The target is a MarR family winged helix-turn-helix transcriptional regulator from Actinomycetes. Its binding site is mostly helical and mixes hydrophobic patches with polar and charged side chains.

Target sequence: MTRLERPIGYWLKHLHRLIEAAFDDALAHEGLSRRHWQALNVLHRSAADVSVLAHALEPFWTEGALTLEEVIDDLQRRGWIAQDAVRSYRLTPDGTATHTNVAGRIEVVRTRMLDGLTPQDYEETLRVLRRMADNLETPRDSQVASPV

Starting binder, an 89-residue minibinder: SSFFSSASGLSESEARVVEEFSRKVEAYSREVDRLSGGGELPEELRREFRRLVDELDEAYKEYAPGLIFPSSEALSVLPAIYRLKEKLR

In silico complex, binder last:
Amino acid sequence: MTRLERPIGYWLKHLHRLIEAAFDDALAHEGLSRRHWQALNVLHRSAADVSVLAHALEPFWTEGALTLEEVIDDLQRRGWIAQDAVRSYRLTPDGTATHTNVAGRIEVVRTRMLDGLTPQDYEETLRVLRRMADNLETPRDSQVASPV
Amino acid sequence: SSFFSSASGLSESEARVVEEFSRKVEAYSREVDRLSGGGELPEELRREFRRLVDELDEAYKEYAPGLIFPSSEALSVLPAIYRLKEKLR
Repeated sequence: MTRLERPIGYWLKHLHRLIEAAFDDALAHEGLSRRHWQALNVLHRSAADVSVLAHALEPFWTEGALTLEEVIDDLQRRGWIAQDAVRSYRLTPDGTATHTNVAGRIEVVRTRMLDGLTPQDYEETLRVLRRMADNLETPRDSQVASPV
Repeated sequence: SSFFSSASGLSESEARVVEEFSRKVEAYSREVDRLSGGGELPEELRREFRRLVDELDEAYKEYAPGLIFPSSEALSVLPAIYRLKEKLR
């Protein structure tokens, strides 16, 4: 009830922080960074070499994040990945089990966030946010602003 | 509706986008293999496919980080694109 009085800018900023914190908290039980989780996700589908992992993780890179080699070394030390060829890795049985456990915690967070909402609520929110962003990115003067 | 499907972790529209990218990567890969015929792709065709795959790569790299809880399925598209780019080097 009380939060219905807050303006849209508050909710955008607050929800973003809550989502980020909930994701980090779900990973914290296993001492994982988002970088670790992304690597486990790639390897969950198939074995991959370092170049494939670097490519897949590139869009998620942030300043100050662990390097790919640091992530690989840590996952190996924990016994969650193993080298199956020169510079190629796969999940171990323990790695697969860990991936399953973390995925379950993330699903709990997702279910909680969406509680009381319909699929249409989510899709309408996405549509509205996209339109607002598009309106601001399309200038009325000579400037060109084209999101990719 | 698969909105709450634990297997994907994606909304209905997100799942459609991920599937569309996956389908395009697979289609380009099959066409490259078909046109190569076990040999090499003519250079002009190879450049054209590199352009199409680079566009696909850029688009997906912009899209994927916006997924709140990216799944292995959603993240598997990037490795597939990379492997296709390597075929076109």

The binder's second and third helices lie against the target stretch from Q38 to F60, and the loop between them reaches target I19, F23 and I106 to M113. Its N-terminal region meets target L114 to E123.

All structures and outcomes here come from computer prediction, and none is measured in an assay. Each mutant is compared with the parent sequence, meaning the best design so far.

## Position 78

What does L to F at position 78 do? Affinity is expected to stay about the same. The ring in helix 3 keeps leucine's contacts with target A56 and P59 and adds F60. Binder P65 and P79 each lose a contact, which may offset the gain. Leucine stays.

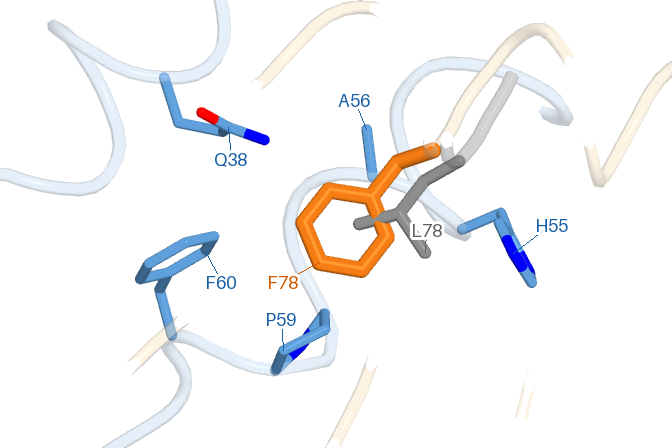
L to F at position 78 near target A56, P59 and F60, with the old side chain gray, the new one orange and target residues blue. Each close-up shows one of several predicted models, with close polar atoms joined by dashes; only those that persist from model to model count as bonds in the text.

## Positions 12 and 73

How does the binder respond to E to K at position 12 and E to Q at position 73? Predicted stability hardly moves, and neither is kept. K12 in helix 1 gains a hydrogen bond to target E123, but through the backbone. Position 73 only grazes target R45 either way, so neither charge seems important.

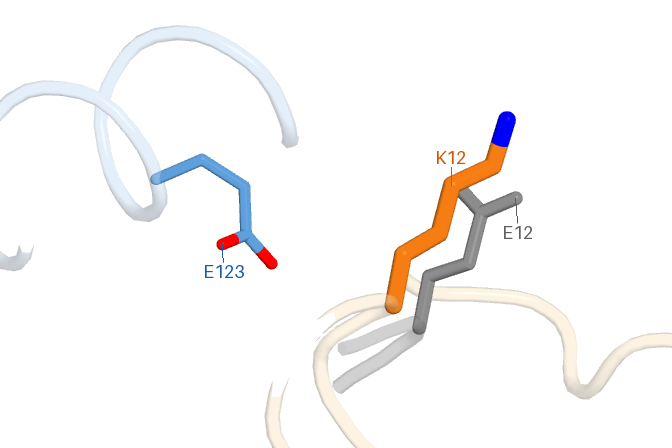
E to K at position 12, beside target E123.

## Positions 13 and 82

What follows from S to R at position 13 with Y to L at position 82? The pair is predicted to destabilize the complex and is dropped. R13 trades serine's hydrogen bonds to target E123 for a salt bridge, and binder S11 loses its bond to E123 too. In helix 3, L82 retains target V52 and H55 but misses S51. Either substitution could be responsible.

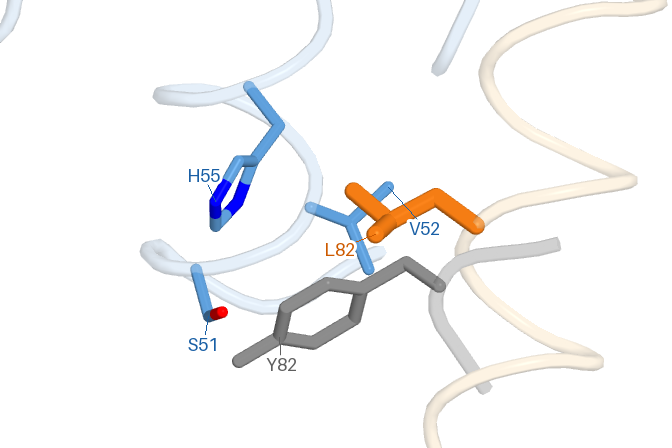
Y to L at position 82, with target S51, V52 and H55.

## Position 86

What is the effect of E to R at position 86? It is expected to enhance affinity. The glutamate in helix 3 has no lasting target contact, whereas arginine forms a salt bridge with target D49. Placing a positive charge beside this acidic loop residue probably explains the gain. This mutant becomes the parent sequence.

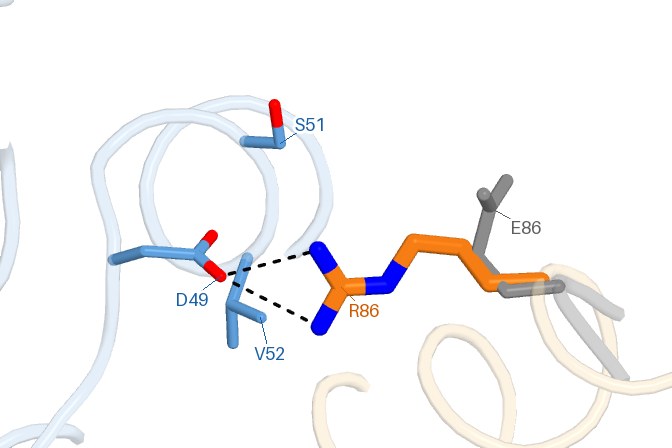
E to R at position 86, near target D49, S51 and V52.

## Positions 4 and 9

What happens with F to W at position 4 and G to Q at position 9? Little change in affinity is predicted, and both are set aside. In the N-terminal loop, W4 keeps target L114 but exchanges R110 and Y122 for T118 and P119. Q9 loses glycine's backbone hydrogen bond to target R110. This loop seems to accept several arrangements.

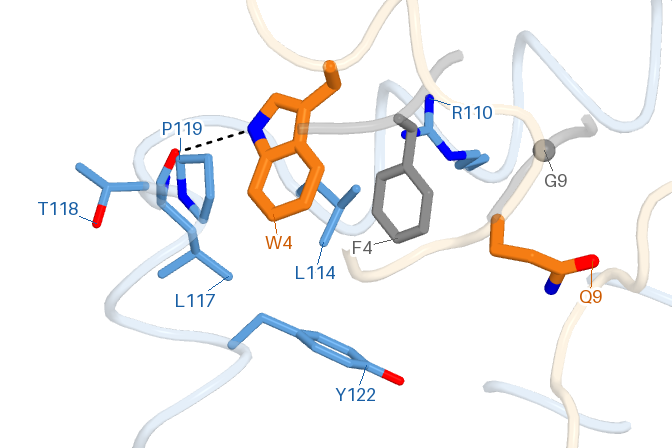
F to W at position 4 and G to Q at position 9, near target R110, L114, P119 and Y122.

## Positions 75 and 76

How do L to G at position 75 and S to T at position 76 fare? The complex is predicted to be about as stable, so the parent sequence stands. Glycine gives up leucine's packing against target Q38, N41 and F60, while T76 still meets R45. The binder shifts, and new contacts from its L10 and L78 may compensate.

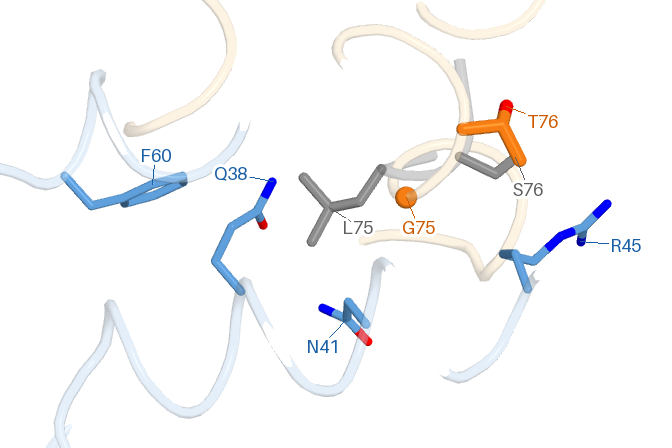
L to G at position 75 and S to T at position 76, with target Q38, N41, R45 and F60.

## Position 68

Does I to L at position 68 matter? Expected affinity is essentially unchanged. Both isomers pack from the loop against target I19 and M113, suggesting that this hydrophobic patch is indifferent to where the side chain branches. Isoleucine remains.

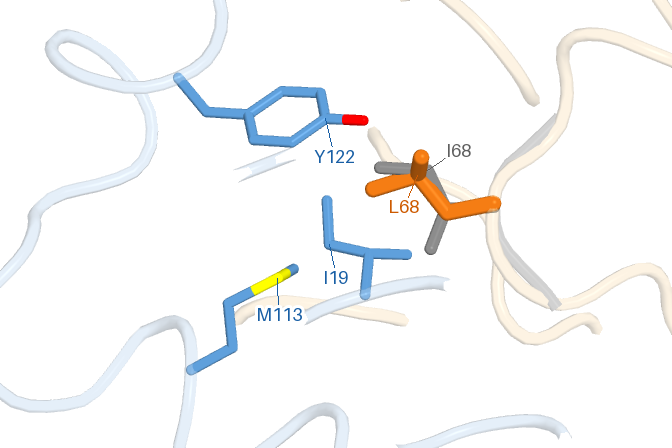
I to L at position 68, beside target I19 and M113.

## Position 65

What comes of P to S at position 65? It is predicted to leave stability much as it is. Proline in helix 2 rests on target P59 and F60, which serine only brushes, so this packing appears dispensable. The substitution is not adopted.

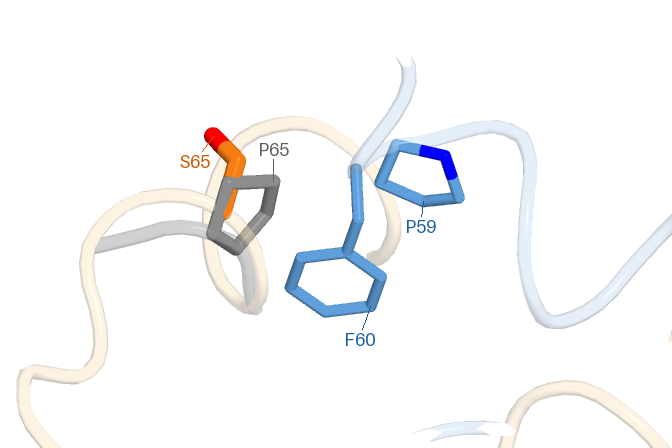
P to S at position 65, facing target P59 and F60.

## Position 69

How does F to M at position 69 affect binding? No appreciable change in affinity is expected. Methionine in this loop still reaches target F23, I106 and V109, though it loses I19 and R110. A flexible hydrophobic chain apparently covers enough of the patch. Phenylalanine is retained.

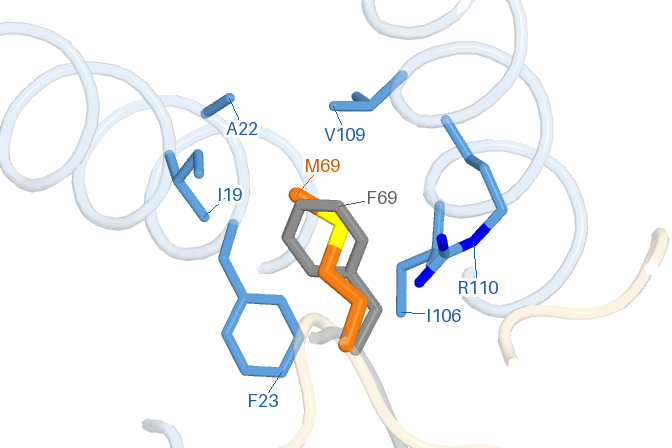
F to M at position 69, among target I19, F23, I106, V109 and R110.

## Positions 14 and 65

What about E to W at position 14 with P to D at position 65? This mutant is predicted to destabilize the complex severely and is discarded. W14 in helix 1 loses glutamate's hydrogen bond and packing with target Y122 and meets R110 instead. D65 leaves target P59 and F60, and the binder shifts. Since serine is tolerated at 65, suspicion falls on W14, though aspartate's charge beside a hydrophobic patch could also hurt.

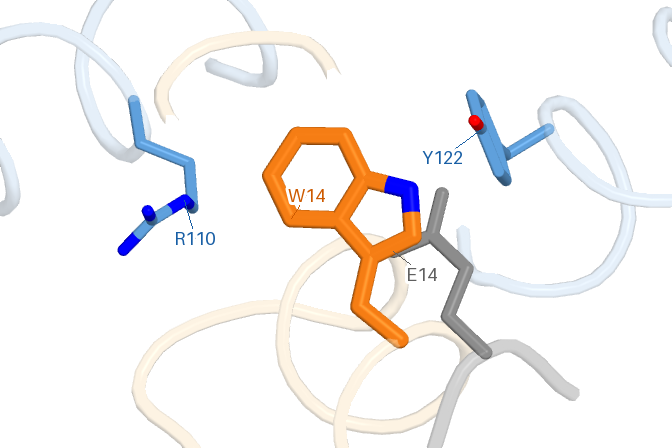
E to W at position 14, with target R110 and Y122.

## Positions 71 and 73

What do S to A at position 71 and E to A at position 73 change? Predicted affinity holds level, and neither is carried forward. These residues, where the loop enters helix 3, only skim target N41 and R45 before and after. Their polar groups seem to contribute little.

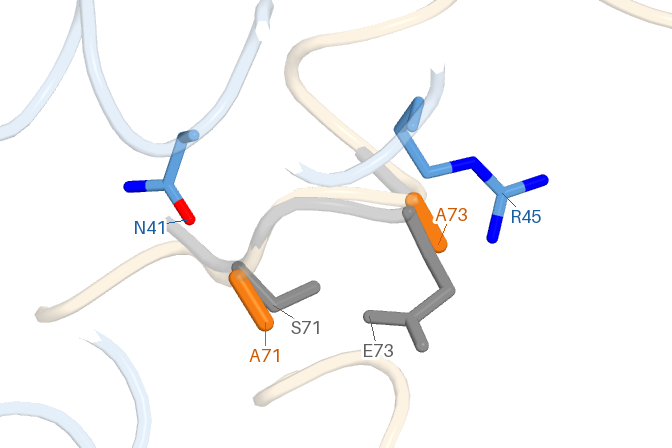
S to A at position 71 and E to A at position 73, near target N41 and R45.

## Positions 3 and 79

What results from F to L at position 3 and P to A at position 79? Together they are predicted to stabilize the complex, and both enter the parent sequence. L3 keeps only P119 of phenylalanine's target partners, losing L114, T118 and Y122. A79 loosens the packing on target V42, V52 and A56, while binder R86 gains a hydrogen bond to target S51. These contacts hardly explain the gain. Removing proline may relax helix 3, but neither substitution is tested alone.

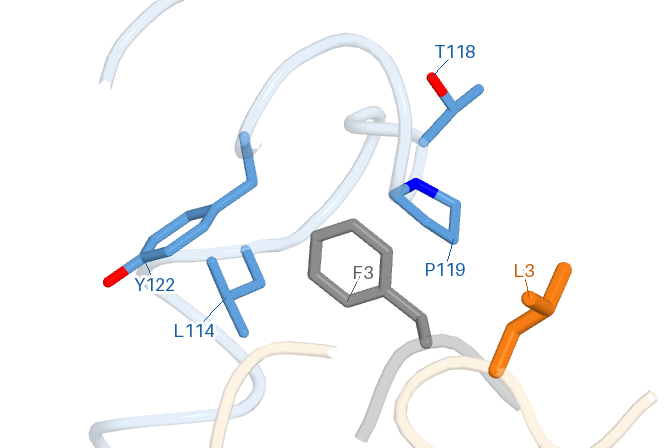
F to L at position 3, near target L114, T118, P119 and Y122.

## Positions 65 and 75

How does the complex take P to E at position 65 with L to F at position 75? Its predicted stability is about the same, and the pair is not kept. F75 adds target V42 to leucine's contacts with Q38, N41 and F60. E65 keeps target P59 but loses F60, so a gain and a loss may cancel.

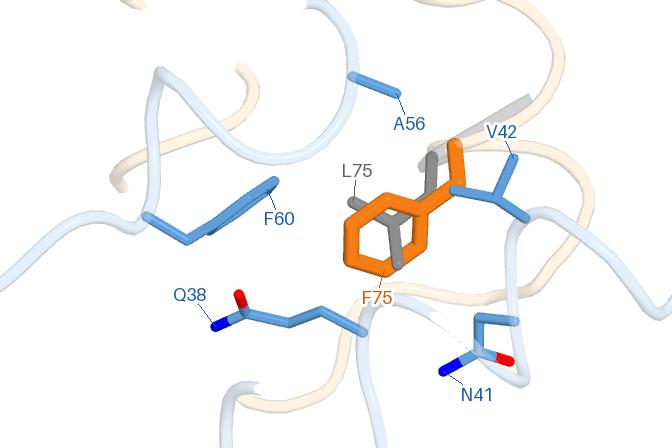
L to F at position 75, among target Q38, N41, V42 and F60.

## Positions 6 and 75

And if S to P at position 6 accompanies L to F at position 75? The combination is expected to enhance affinity and becomes the parent sequence. F75 again adds target V42. P6 lightly touches target R110, where serine has no steady contact, and binder L10 gains packing on target M113. Proline may steady the N-terminal loop while the ring fills more space, but their shares cannot be separated.

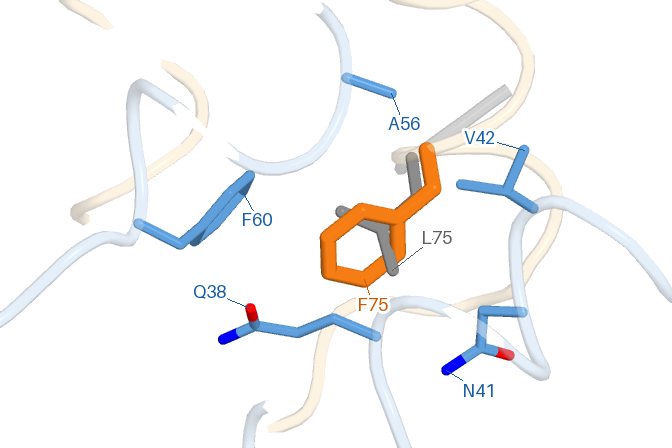
L to F at position 75, with target Q38, N41, V42, A56 and F60.

## Positions 76 and 86

Where do S to K at position 76 and R to A at position 86 lead? They are expected to reduce affinity sharply, and neither is kept. K76 leaves target R45 for H44, hydrogen bonding to its backbone. A86 loses the salt bridge to target D49. Given arginine's earlier predicted benefit, that loss is a likely cause, though lysine near the positive R45 may add to it.

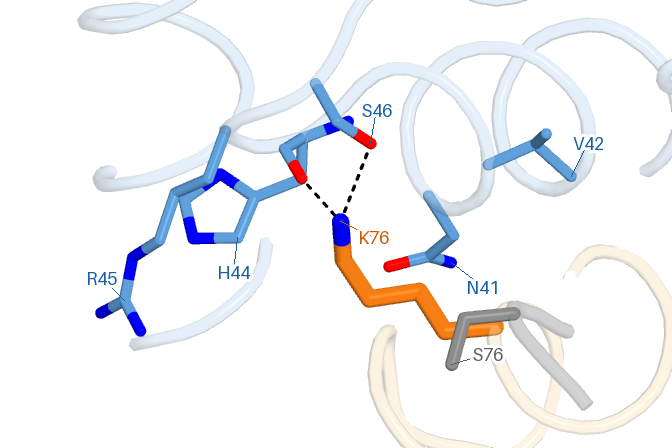
S to K at position 76, near target H44, R45 and S46.

## Position 82

What does Y to T at position 82 do? A large drop in affinity is predicted, so tyrosine stays. Threonine still touches target V52 and H55 but, like leucine earlier, misses S51. This lone substitution suggests that the broad aromatic ring matters for spanning all three.

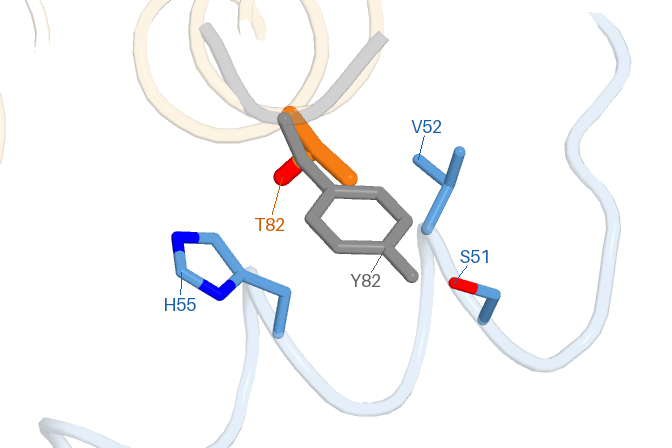
Y to T at position 82, facing target S51, V52 and H55.

## Positions 72 and 78

How do S to Q at position 72 and L to V at position 78 perform? They are predicted to destabilize the complex greatly and are dropped. S72 fits against target N41, H44 and R45, with a backbone hydrogen bond to N41; glutamine engages only H44. V78 keeps target A56 and gains H55 but loses P59 and F60. Either the longer residue at 72 or the shorter one at 78 could unseat helix 3.

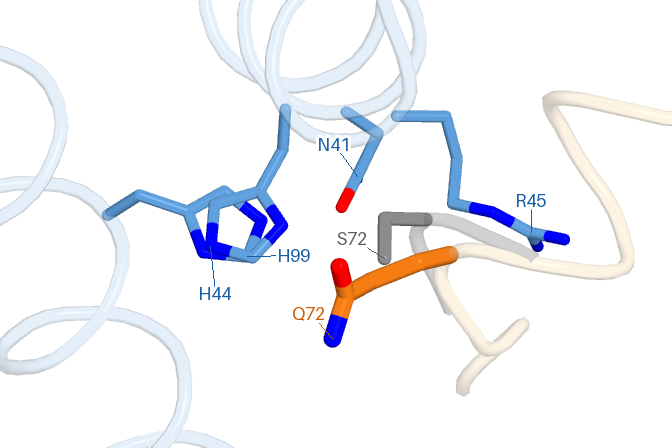
S to Q at position 72, near target N41, H44 and R45.

## Positions 57 and 82

What is the outcome of D to E at position 57 with Y to Q at position 82? Affinity is expected to fall steeply, and the parent sequence is unchanged. E57 in helix 2 preserves the hydrogen bond to target H55. Q82 hydrogen bonds to target S51 and H55 but no longer packs on S51. Those bonds probably cannot replace the ring, although E57 may share the cost.

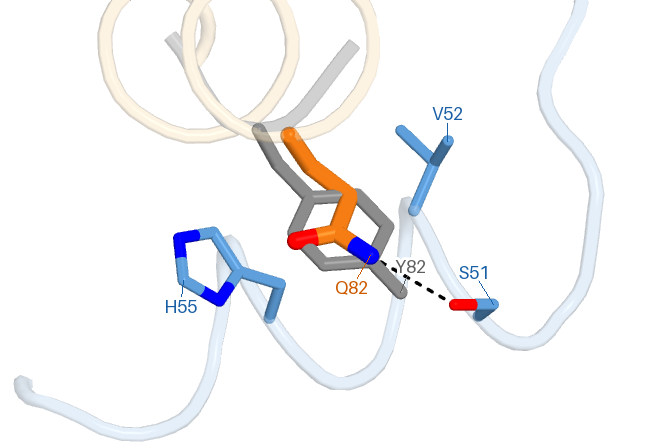
Y to Q at position 82, with target S51, V52 and H55.

## Position 64

What happens with A to F at position 64? It is predicted to destabilize the complex strongly, so alanine stays. The ring packs on target F60, which alanine only grazes. However, binder D57 loses its hydrogen bond to target H55, and binder K61 and P65 lose target P59. The bulk probably pries helix 2 away.

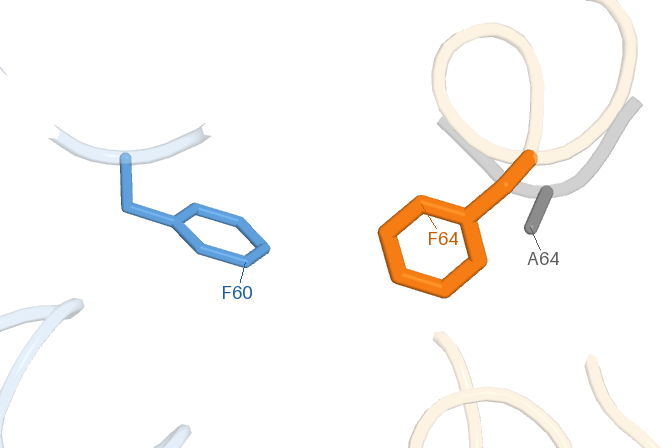
A to F at position 64, beside target F60.

## The resulting binder

The best design carries F to L at position 3, S to P at position 6, L to F at position 75, P to A at position 79 and E to R at position 86. It is expected to have much higher affinity than the starting binder, and its interface is modelled with confidence.

Final sequence: SSLFSPASGLSESEARVVEEFSRKVEAYSREVDRLSGGGELPEELRREFRRLVDELDEAYKEYAPGLIFPSSEAFSVLAAIYRLKRKLR

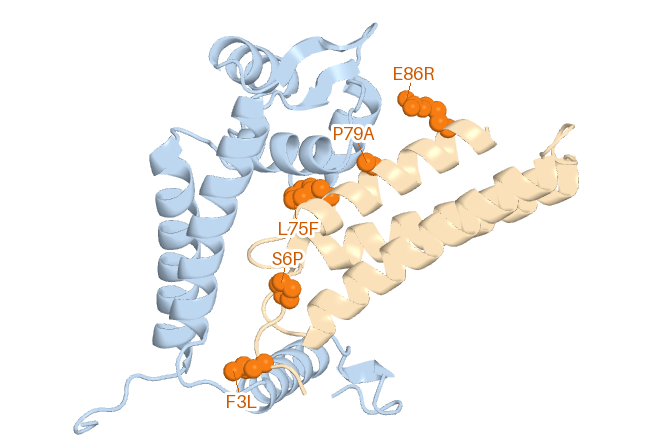
The whole final complex, with the target pale blue, the binder pale orange and side chains that differ from the start as orange spheres.

## What this target wants

The predictions most clearly favor tyrosine at binder position 82, spanning target S51, V52 and H55, and arginine at 86, paired with target D49. They also favor keeping 64 small beside target F60.

Hydrophobic residues at binder 68 and 69 cover the patch around target I19, F23, I106 and V109, with some freedom of shape, and leucine or phenylalanine suits 78 against target A56 and P59. Support for L3 with A79, and P6 with F75, comes only in pairs. Paired mutants likewise suggest retaining binder E14 against target Y122 and the small S72 against target N41 and R45. Binder positions 65, 71 and 73 are more forgiving.

The predictions argue against replacing the ring at 82 with a smaller side chain, removing the positive charge at 86, or adding bulk at 64, where one new contact comes at its neighbors' expense.